An acidic protein surface poses an awkward problem for a binder: its carboxylates are comfortable in water, and covering them costs energy unless something replaces that water. The site here, on peptide deformylase from Bacillota, mixed aspartates and glutamates with nonpolar side chains across helices, strands and loops. The binder was a nanobody, numbered sequentially along its chain. Every structure and binding effect described here was a computed prediction, not a measurement.

Target sequence: MAIRKILHEGDPTLLKKSRRVKRFDDRLATLADDMIETMYDSDGVGLAAPQVGVLRRLFVMDVMDSEGEEEPVIFVNPEIIAEDGVQRGIEGCLSLPGLVGVVSRPLTVTIRAQDIDGEYFEETYTGLAARCVCHETDHLDGILYRRRSETVLCTREEYEEEVRRKAEIEAARQEEGDASDDDTVSELSADEECHDAMPEDEVDA

Starting nanobody: EVQLVESGGGLVQTGDSLRLSCAASGSTLSIFAMAWFRQAPGKQRELVARVTFRGKTIYADFAKVRFTISRDTAKQTVYLQMSSLRPEDTAVYYCAVRRNRPWYWGQGTQVTVSS

The predicted pose of the binder on its target:
Amino acid sequence: MAIRKILHEGDPTLLKKSRRVKRFDDRLATLADDMIETMYDSDGVGLAAPQVGVLRRLFVMDVMDSEGEEEPVIFVNPEIIAEDGVQRGIEGCLSLPGLVGVVSRPLTVTIRAQDIDGEYFEETYTGLAARCVCHETDHLDGILYRRRSETVLCTREEYEEEVRRKAEIEAARQEEGDASDDDTVSELSADEECHDAMPEDEVDA
Amino acid sequence: EVQLVESGGGLVQTGDSLRLSCAASGSTLSIFAMAWFRQAPGKQRELVARVTFRGKTIYADFAKVRFTISRDTAKQTVYLQMSSLRPEDTAVYYCAVRRNRPWYWGQGTQVTVSS
Repeated sequence: MAIRKILHEGDPTLLKKSRRVKRFDDRLATLADDMIETMYDSDGVGLAAPQVGVLRRLFVMDVMDSEGEEEPVIFVNPEIIAEDGVQRGIEGCLSLPGLVGVVSRPLTVTIRAQDIDGEYFEETYTGLAARCVCHETDHLDGILYRRRSETVLCTREEYEEEVRRKAEIEAARQEEGDASDDDTVSELSADEECHDAMPEDEVDA
Repeated sequence: EVQLVESGGGLVQTGDSLRLSCAASGSTLSIFAMAWFRQAPGKQRELVARVTFRGKTIYADFAKVRFTISRDTAKQTVYLQMSSLRPEDTAVYYCAVRRNRPWYWGQGTQVTVSS
């Protein structure tokens, strides 16, 4: 197992479409293992092969949102076959270190993929896991989340300051008149984040 | 293509200890999770313990105090140390590994605890 270098925005590889995997051999399995180690080393919850310079339709994910003790999952030749609902939340990306943006995604997705041995499976994900599936699948088509962001990307610190400032304004309005509480779902929820996107190291690793 | 070789089962008395082991062979790639399950006669297979890729251990409630799972990553081997065995621990114990969506199962080893 080895840590692989994560490519950053500006590298043209990240904008290319990845090819289907046809051979389920030891080289594929080694790549998947290296990607898992690289994902964990960077405190990510997902990583796509283009982000480590390999244009294959492969990503790995471990969002740990169910019981906090899940194993990584390997998705080979993934295809989103169903979507339902909408969620709005922050994303970041190991290839755009230190930046976050607000992105709308399906609330629920059903994905069809192959495992490391080439066997097909289907799985339905909701919430953060669904967001990460969409984010990583986009990488396989050369799409960075900047393209989908509803906000100008900013640093995580700038975003957190903006969340605090809006909360202070809202608290002042509530003290004056006990105002509505439903307008903050998408912008004030700092705990709704896609973790593959939030490396704190910022420096090329 | 992963092969699992289980050992350490047998007949013991109430209060005895046993150590089960299971070696995974085949690919040199990491096994994402390793686990022990058991199936008593007439019952469904149930998790005993598992160890995750990152080394976190998870136990069924009945196993938390008396059983310890451990992993030797270099040997691709998982162990189940069972102590203070009781007749209700009588079951076939299955090693399981996950590199794929479904668990890959061993053949099982019988543990029988007499009073």

The nanobody's CDR1 and CDR2 loops lay against the target's helix around Asp33 and Ile36, while CDR2 also reached its Glu69 and Glu71. CDR3 met the target's Glu71, Asp115 and Glu123. Each design was built on the current lead, initially the starting nanobody, and compared with it.

The first design changed Phe32 to Arg in CDR1, where the ring had rested on the target's Ile36, Pro72 and Ile74. Predicted binding was essentially unchanged, and the lead stayed. Arginine kept both isoleucine contacts and formed a salt bridge with the target's Asp33, but left Pro72, so gains and losses may have cancelled.

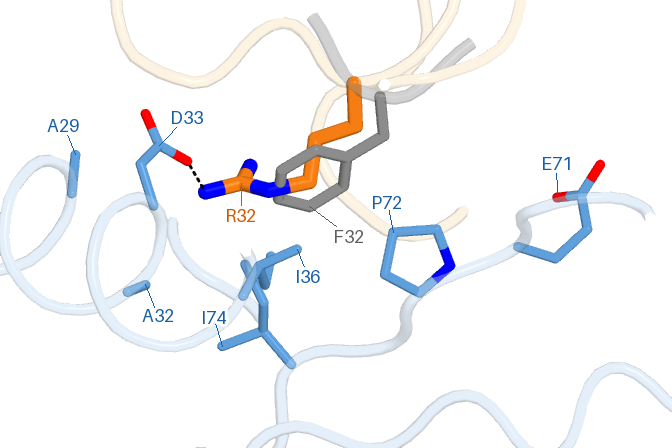
Phe32 to Arg near the target's Asp33, Ile36 and Ile74, with the old side chain gray, the new one orange and target residues blue. Only one of the repeated predictions is pictured each time, with dashes for its possible hydrogen bonds; the description keeps to bonds found in a majority of the models.

Nearby, Leu29, which touched the target's Ala29, became Glu. This design ranked lower and had no reliable docked structure. A carboxylate was probably unwelcome so near the target's Asp26 and Asp33.

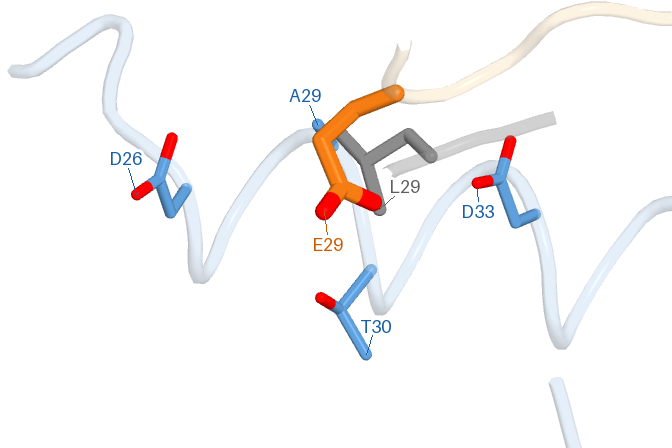
Leu29 to Glu beside the target's Asp26, Ala29 and Asp33.

Phe32 to Thr again replaced the ring lying on the target's Ile36, Pro72 and Ile74. Predicted binding improved, making this the current lead. Threonine touched only Pro72, but the binder's Leu29 now reached the target's Asp26, and its Ser30 gained contacts with the target's Ala29 backbone and Ile116. A smaller side chain may have let the loop settle more favorably.

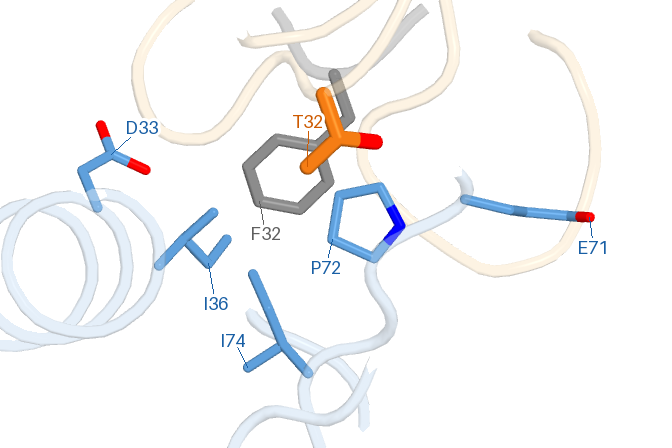
Phe32 to Thr with the target's Ile36, Pro72 and Ile74.

In CDR2, Phe53 to Trp came with Arg54 to Gln. The phenylalanine had lain against the target's Met1, Ile36 and Tyr40, while the arginine touched Tyr40 and paired with Glu70. Predicted binding was much stronger, and both changes were carried forward. Tryptophan extended the packing to the target's Asp33, Glu37 and Pro72 and hydrogen-bonded to Glu37; glutamine kept only Tyr40. An indole, broad but with a polar NH, plausibly suited this mixed patch, although neither change was tested alone.

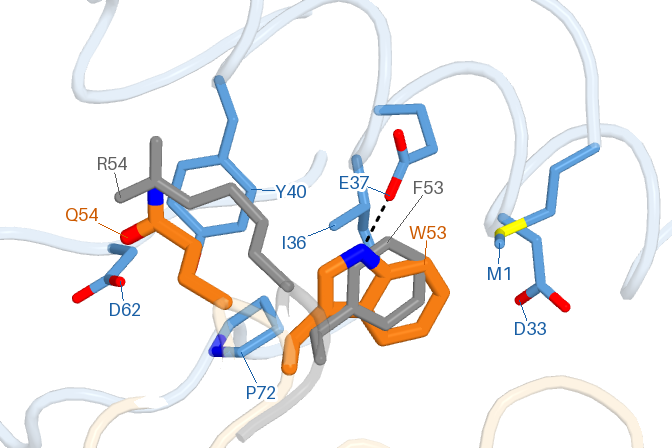
Phe53 to Trp and Arg54 to Gln near the target's Ile36, Glu37 and Tyr40.

The next design combined Thr28 to Ile with Ser30 to Asn. Thr28 had no lasting target contact, whereas Ser30 hydrogen-bonded to the target's Asp33 and Ala29 backbone and touched Ile116. The pair ranked far lower. Isoleucine also stayed clear of the target, and asparagine kept the hydrogen bonds while adding packing, though the binder's Leu29 left the target's Asp26. These contacts did little to explain so large a drop.

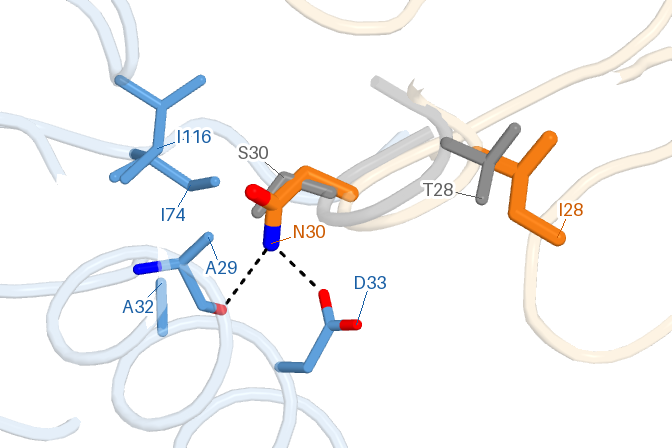
Thr28 to Ile and Ser30 to Asn, with the target's Ala29, Asp33 and Ile116.

Lys56 to Arg, Asn100 to Gln and Pro102 to His arrived together. The lysine had paired with the target's Glu70, the asparagine touched its Asp115, and the proline made no persistent contact. Predicted binding improved, and the current lead took on all three. Arg56 bridged to the target's Glu69, Gln100 added its Ile116, and His102 remained unengaged. The binder's Thr52, Trp53 and Gln54 gained hydrogen bonds to the target's Glu70, while Ser30 lost Ala29 and Ile116. A better fit along the acidic loop may have helped, but no single change could be credited.

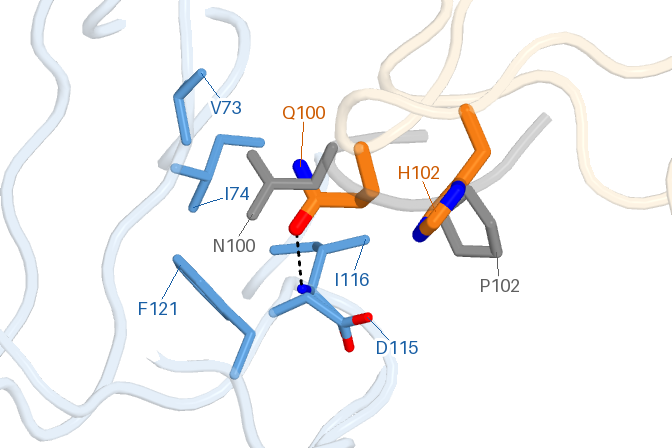
Asn100 to Gln and Pro102 to His near the target's Asp115 and Ile116.

Leu29 to Glu returned alongside Thr52 to Asn. Leucine now touched the target's Asp26 and Ala29, and threonine hydrogen-bonded to its Glu70. Predicted binding was greatly reduced, with no dependable binding geometry. The glutamate had already been unfavorable alone, leaving asparagine's share unclear.

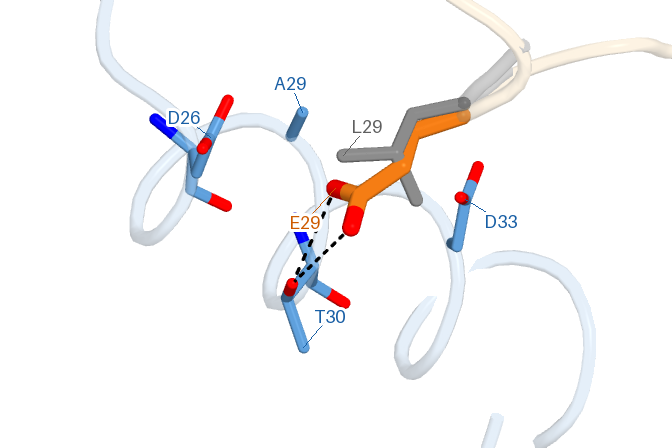
Leu29 to Glu with the target's Asp26, Ala29 and Thr30.

Gln100, resting on the target's Asp115 and Ile116, was changed to Phe. This was predicted to weaken binding sharply. The ring touched the same residues, so the contacts offered no explanation; perhaps it covered Asp115 without offering a polar group in return.

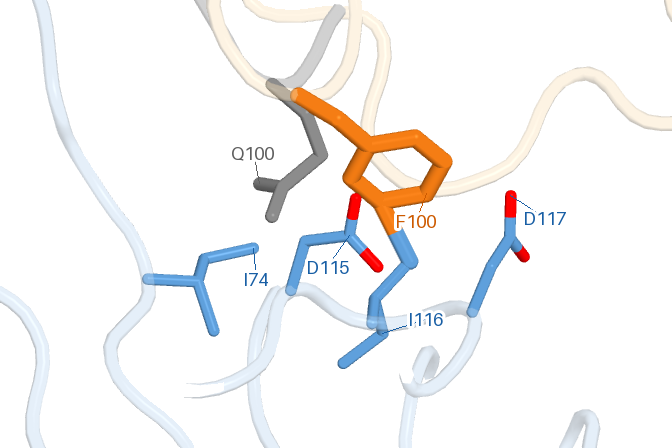
Gln100 to Phe beside the target's Asp115 and Ile116.

Another design made Thr32 to Asn, Arg56 to Ile and Ile58 to Leu. Thr32 had touched the target's Pro72, and the other two met its Glu69 through a salt bridge and packing, respectively. The design ranked far lower, and its placement was uncertain. Removing Glu69's positive partner was one possible cause among several.

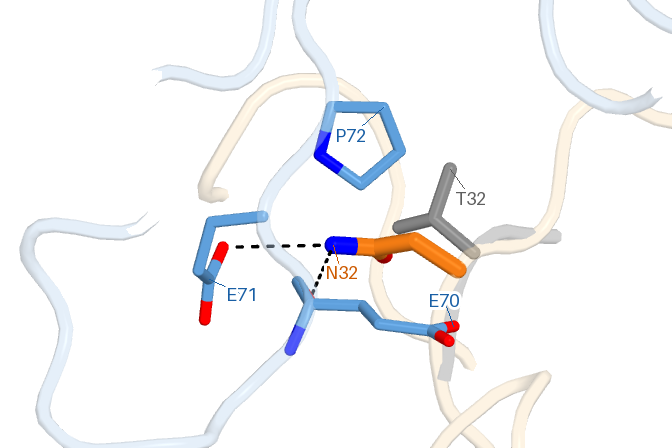
Thr32 to Asn near the target's Glu70, Glu71 and Pro72.

Ile58 to Tyr was then combined with Arg99 to Lys and Arg101 to Ile. Ile58 lay on the target's Glu69, while the arginines formed salt bridges with its Asp117 and Glu123, respectively. Predicted binding was much weaker. Tyrosine kept Glu69, but lysine only grazed Asp117 and isoleucine touched the target's Phe121 instead. The lost salt bridges probably mattered, as may the binder's Thr52 losing the target's Glu70.

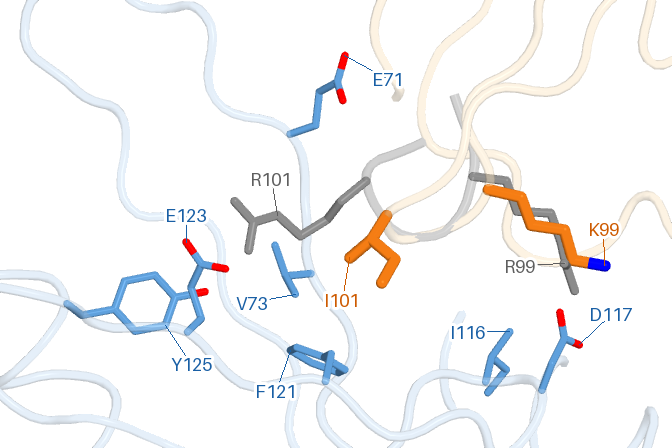
Arg99 to Lys and Arg101 to Ile with the target's Asp117, Phe121 and Glu123.

Ser30 to Arg replaced a residue whose backbone and hydroxyl both hydrogen-bonded to the target's Asp33. Predicted binding fell steeply. Arginine formed salt bridges with the target's Asp33 and Glu37, but the nanobody shifted, and the binder's Leu29, Thr32 and Thr52 each lost an interaction. The long side chain apparently could not be accommodated without disturbing the wider interface.

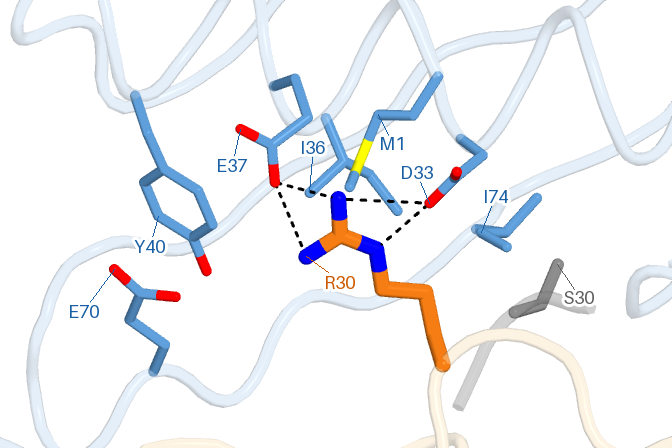
Ser30 to Arg near the target's Asp33, Ile36 and Glu37.

Leu29 to Asp was paired with Gln54 to Arg. The leucine had touched the target's Asp26 and Ala29; the glutamine lay on its Tyr40 and hydrogen-bonded to Glu70. The result ranked far below the current lead. Aspartate sat close to the target's like-charged Asp117, and arginine kept the packing but lost the Glu70 hydrogen bonds. Either could have contributed.

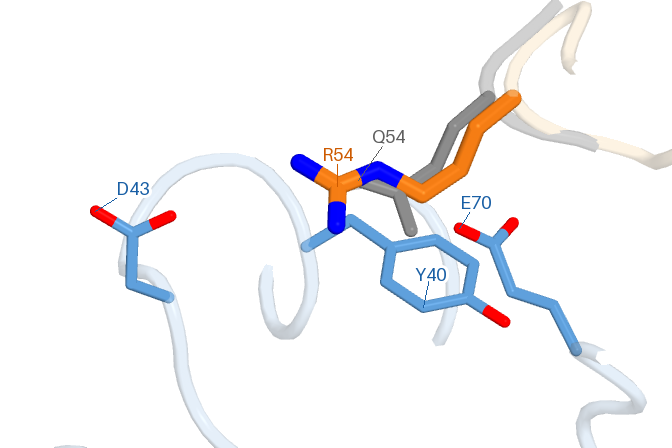
Gln54 to Arg beside the target's Tyr40 and Glu70.

In CDR3, Arg98 to Glu altered the salt-bridge partner of the target's Glu71. Predicted binding was reduced. The two carboxylates now lay close together, presumably turning attraction into repulsion.

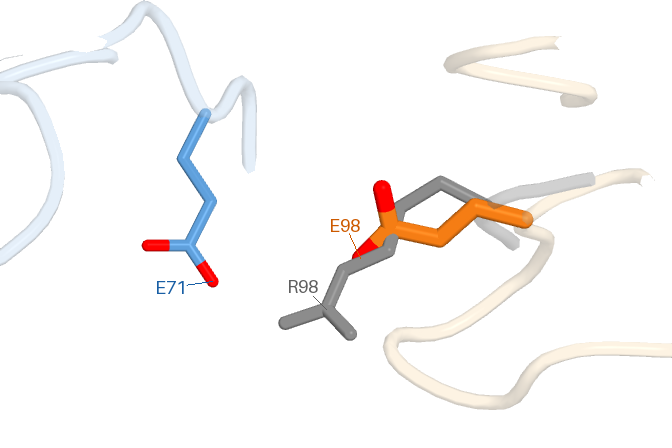
Arg98 to Glu with the target's Glu71.

Thr52 to Ala, Arg99 to Trp and Arg101 to Lys changed the partners of the target's Glu70, Asp117 and Glu123, respectively. Together they were predicted to weaken binding greatly, and no trustworthy complex emerged. Removing a hydroxyl and both guanidinium groups may have left those acids poorly matched.

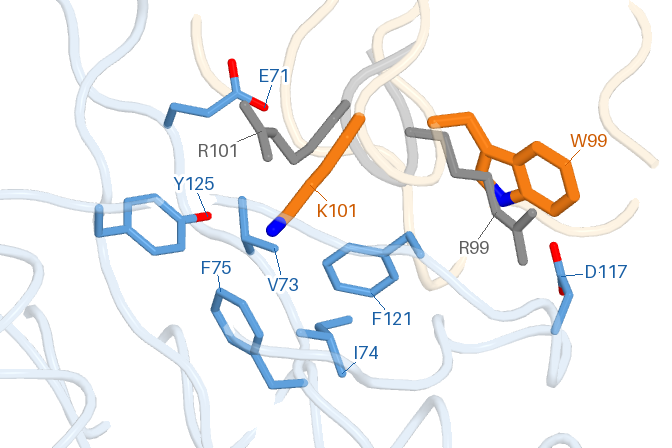
Arg99 to Trp and Arg101 to Lys, overlaid on the earlier design's pose, near the target's Val73 and Asp117.

Ser30 to Thr accompanied Arg99 to Asn, at residues that had hydrogen-bonded to the target's Asp33 and paired with its Asp117, respectively. This design ranked much lower and could not be placed with confidence. Crowding at position 30 or lost charge at position 99 could have been responsible.

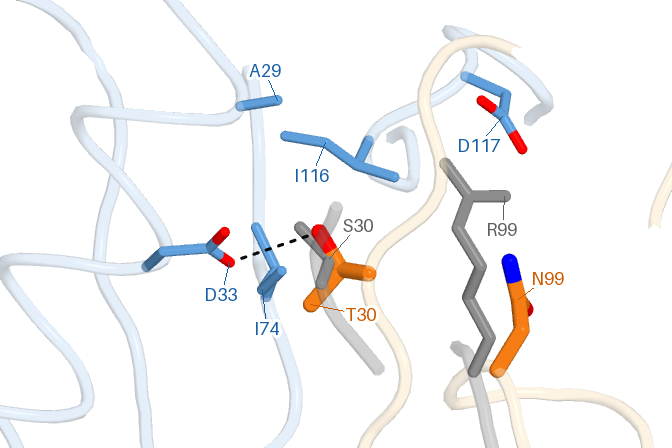
Ser30 to Thr and Arg99 to Asn with the target's Asp33 and Asp117.

Leu29 to Met and Arg98 to Tyr replaced the packing on the target's Asp26 and Ala29 and the salt bridge to its Glu71. Predicted binding was far weaker. Methionine lay on the target's Ala29, Thr30 and Asp33, while tyrosine hydrogen-bonded to Glu71. The missing charge probably contributed, though methionine's effect could not be separated.

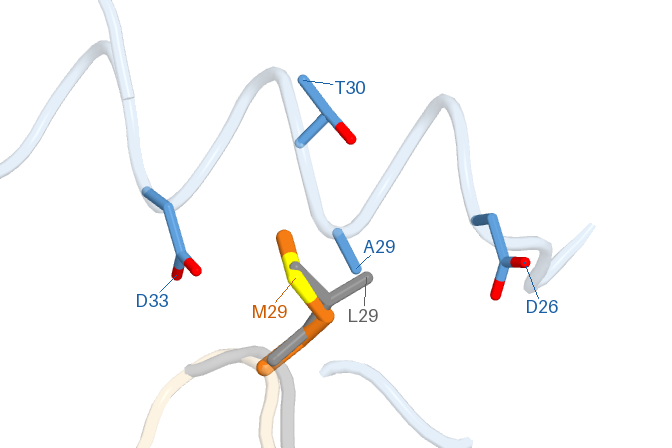
Leu29 to Met near the target's Ala29, Thr30 and Asp33.

Arg98, still paired with the target's Glu71 in the current lead, was also changed to Gln alone. Predicted binding weakened. Glutamine hydrogen-bonded to Glu71, but the binder's Trp53 and Gln54 lost their backbone hydrogen bonds to the target's Glu70. With the glutamate and tyrosine results, this suggested that the position needed positive charge.

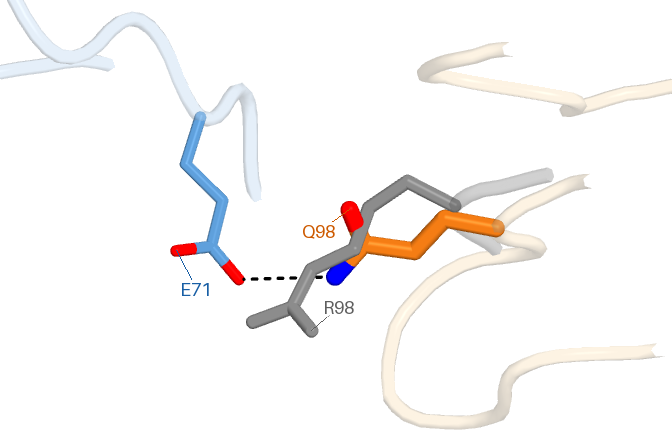
Arg98 to Gln beside the target's Glu71.

The best design overall carried Phe32 to Thr, Phe53 to Trp, Arg54 to Gln, Lys56 to Arg, Asn100 to Gln and Pro102 to His. Its predicted binding was far stronger than the starting nanobody's, and its interface was modelled with confidence.

Final nanobody: EVQLVESGGGLVQTGDSLRLSCAASGSTLSITAMAWFRQAPGKQRELVARVTWQGRTIYADFAKVRFTISRDTAKQTVYLQMSSLRPEDTAVYYCAVRRQRHWYWGQGTQVTVSS

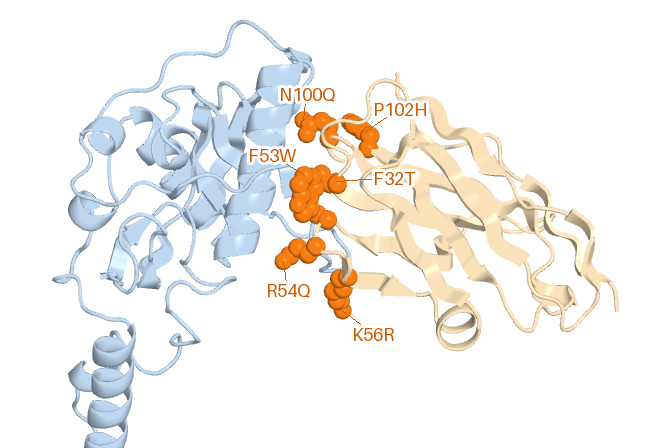
The whole final complex, with the target pale blue, the binder pale orange and side chains that differ from the start as orange spheres.

For this target, the predictions favored positive charge at particular places: the binder's Arg98 opposite the target's Glu71 and, on evidence from combined changes, Arg56, Arg99 and Arg101 opposite its Glu69, Asp117 and Glu123. They also favored the binder's Trp53 and Gln54 together, with the indole covering the target's Ile36 and Tyr40 and Gln54 joining Thr52 in hydrogen-bonding to the target's Glu70. CDR1 fared best with nonpolar Leu29, small Ser30 against the target's Asp33, and compact Thr32 on its Pro72, while binder position 100 preferred polar glutamine to phenylalanine. The changes to avoid were acids at binder position 29, loss of charge at 98, and bulk at 30, where even new salt bridges came with weaker predicted binding.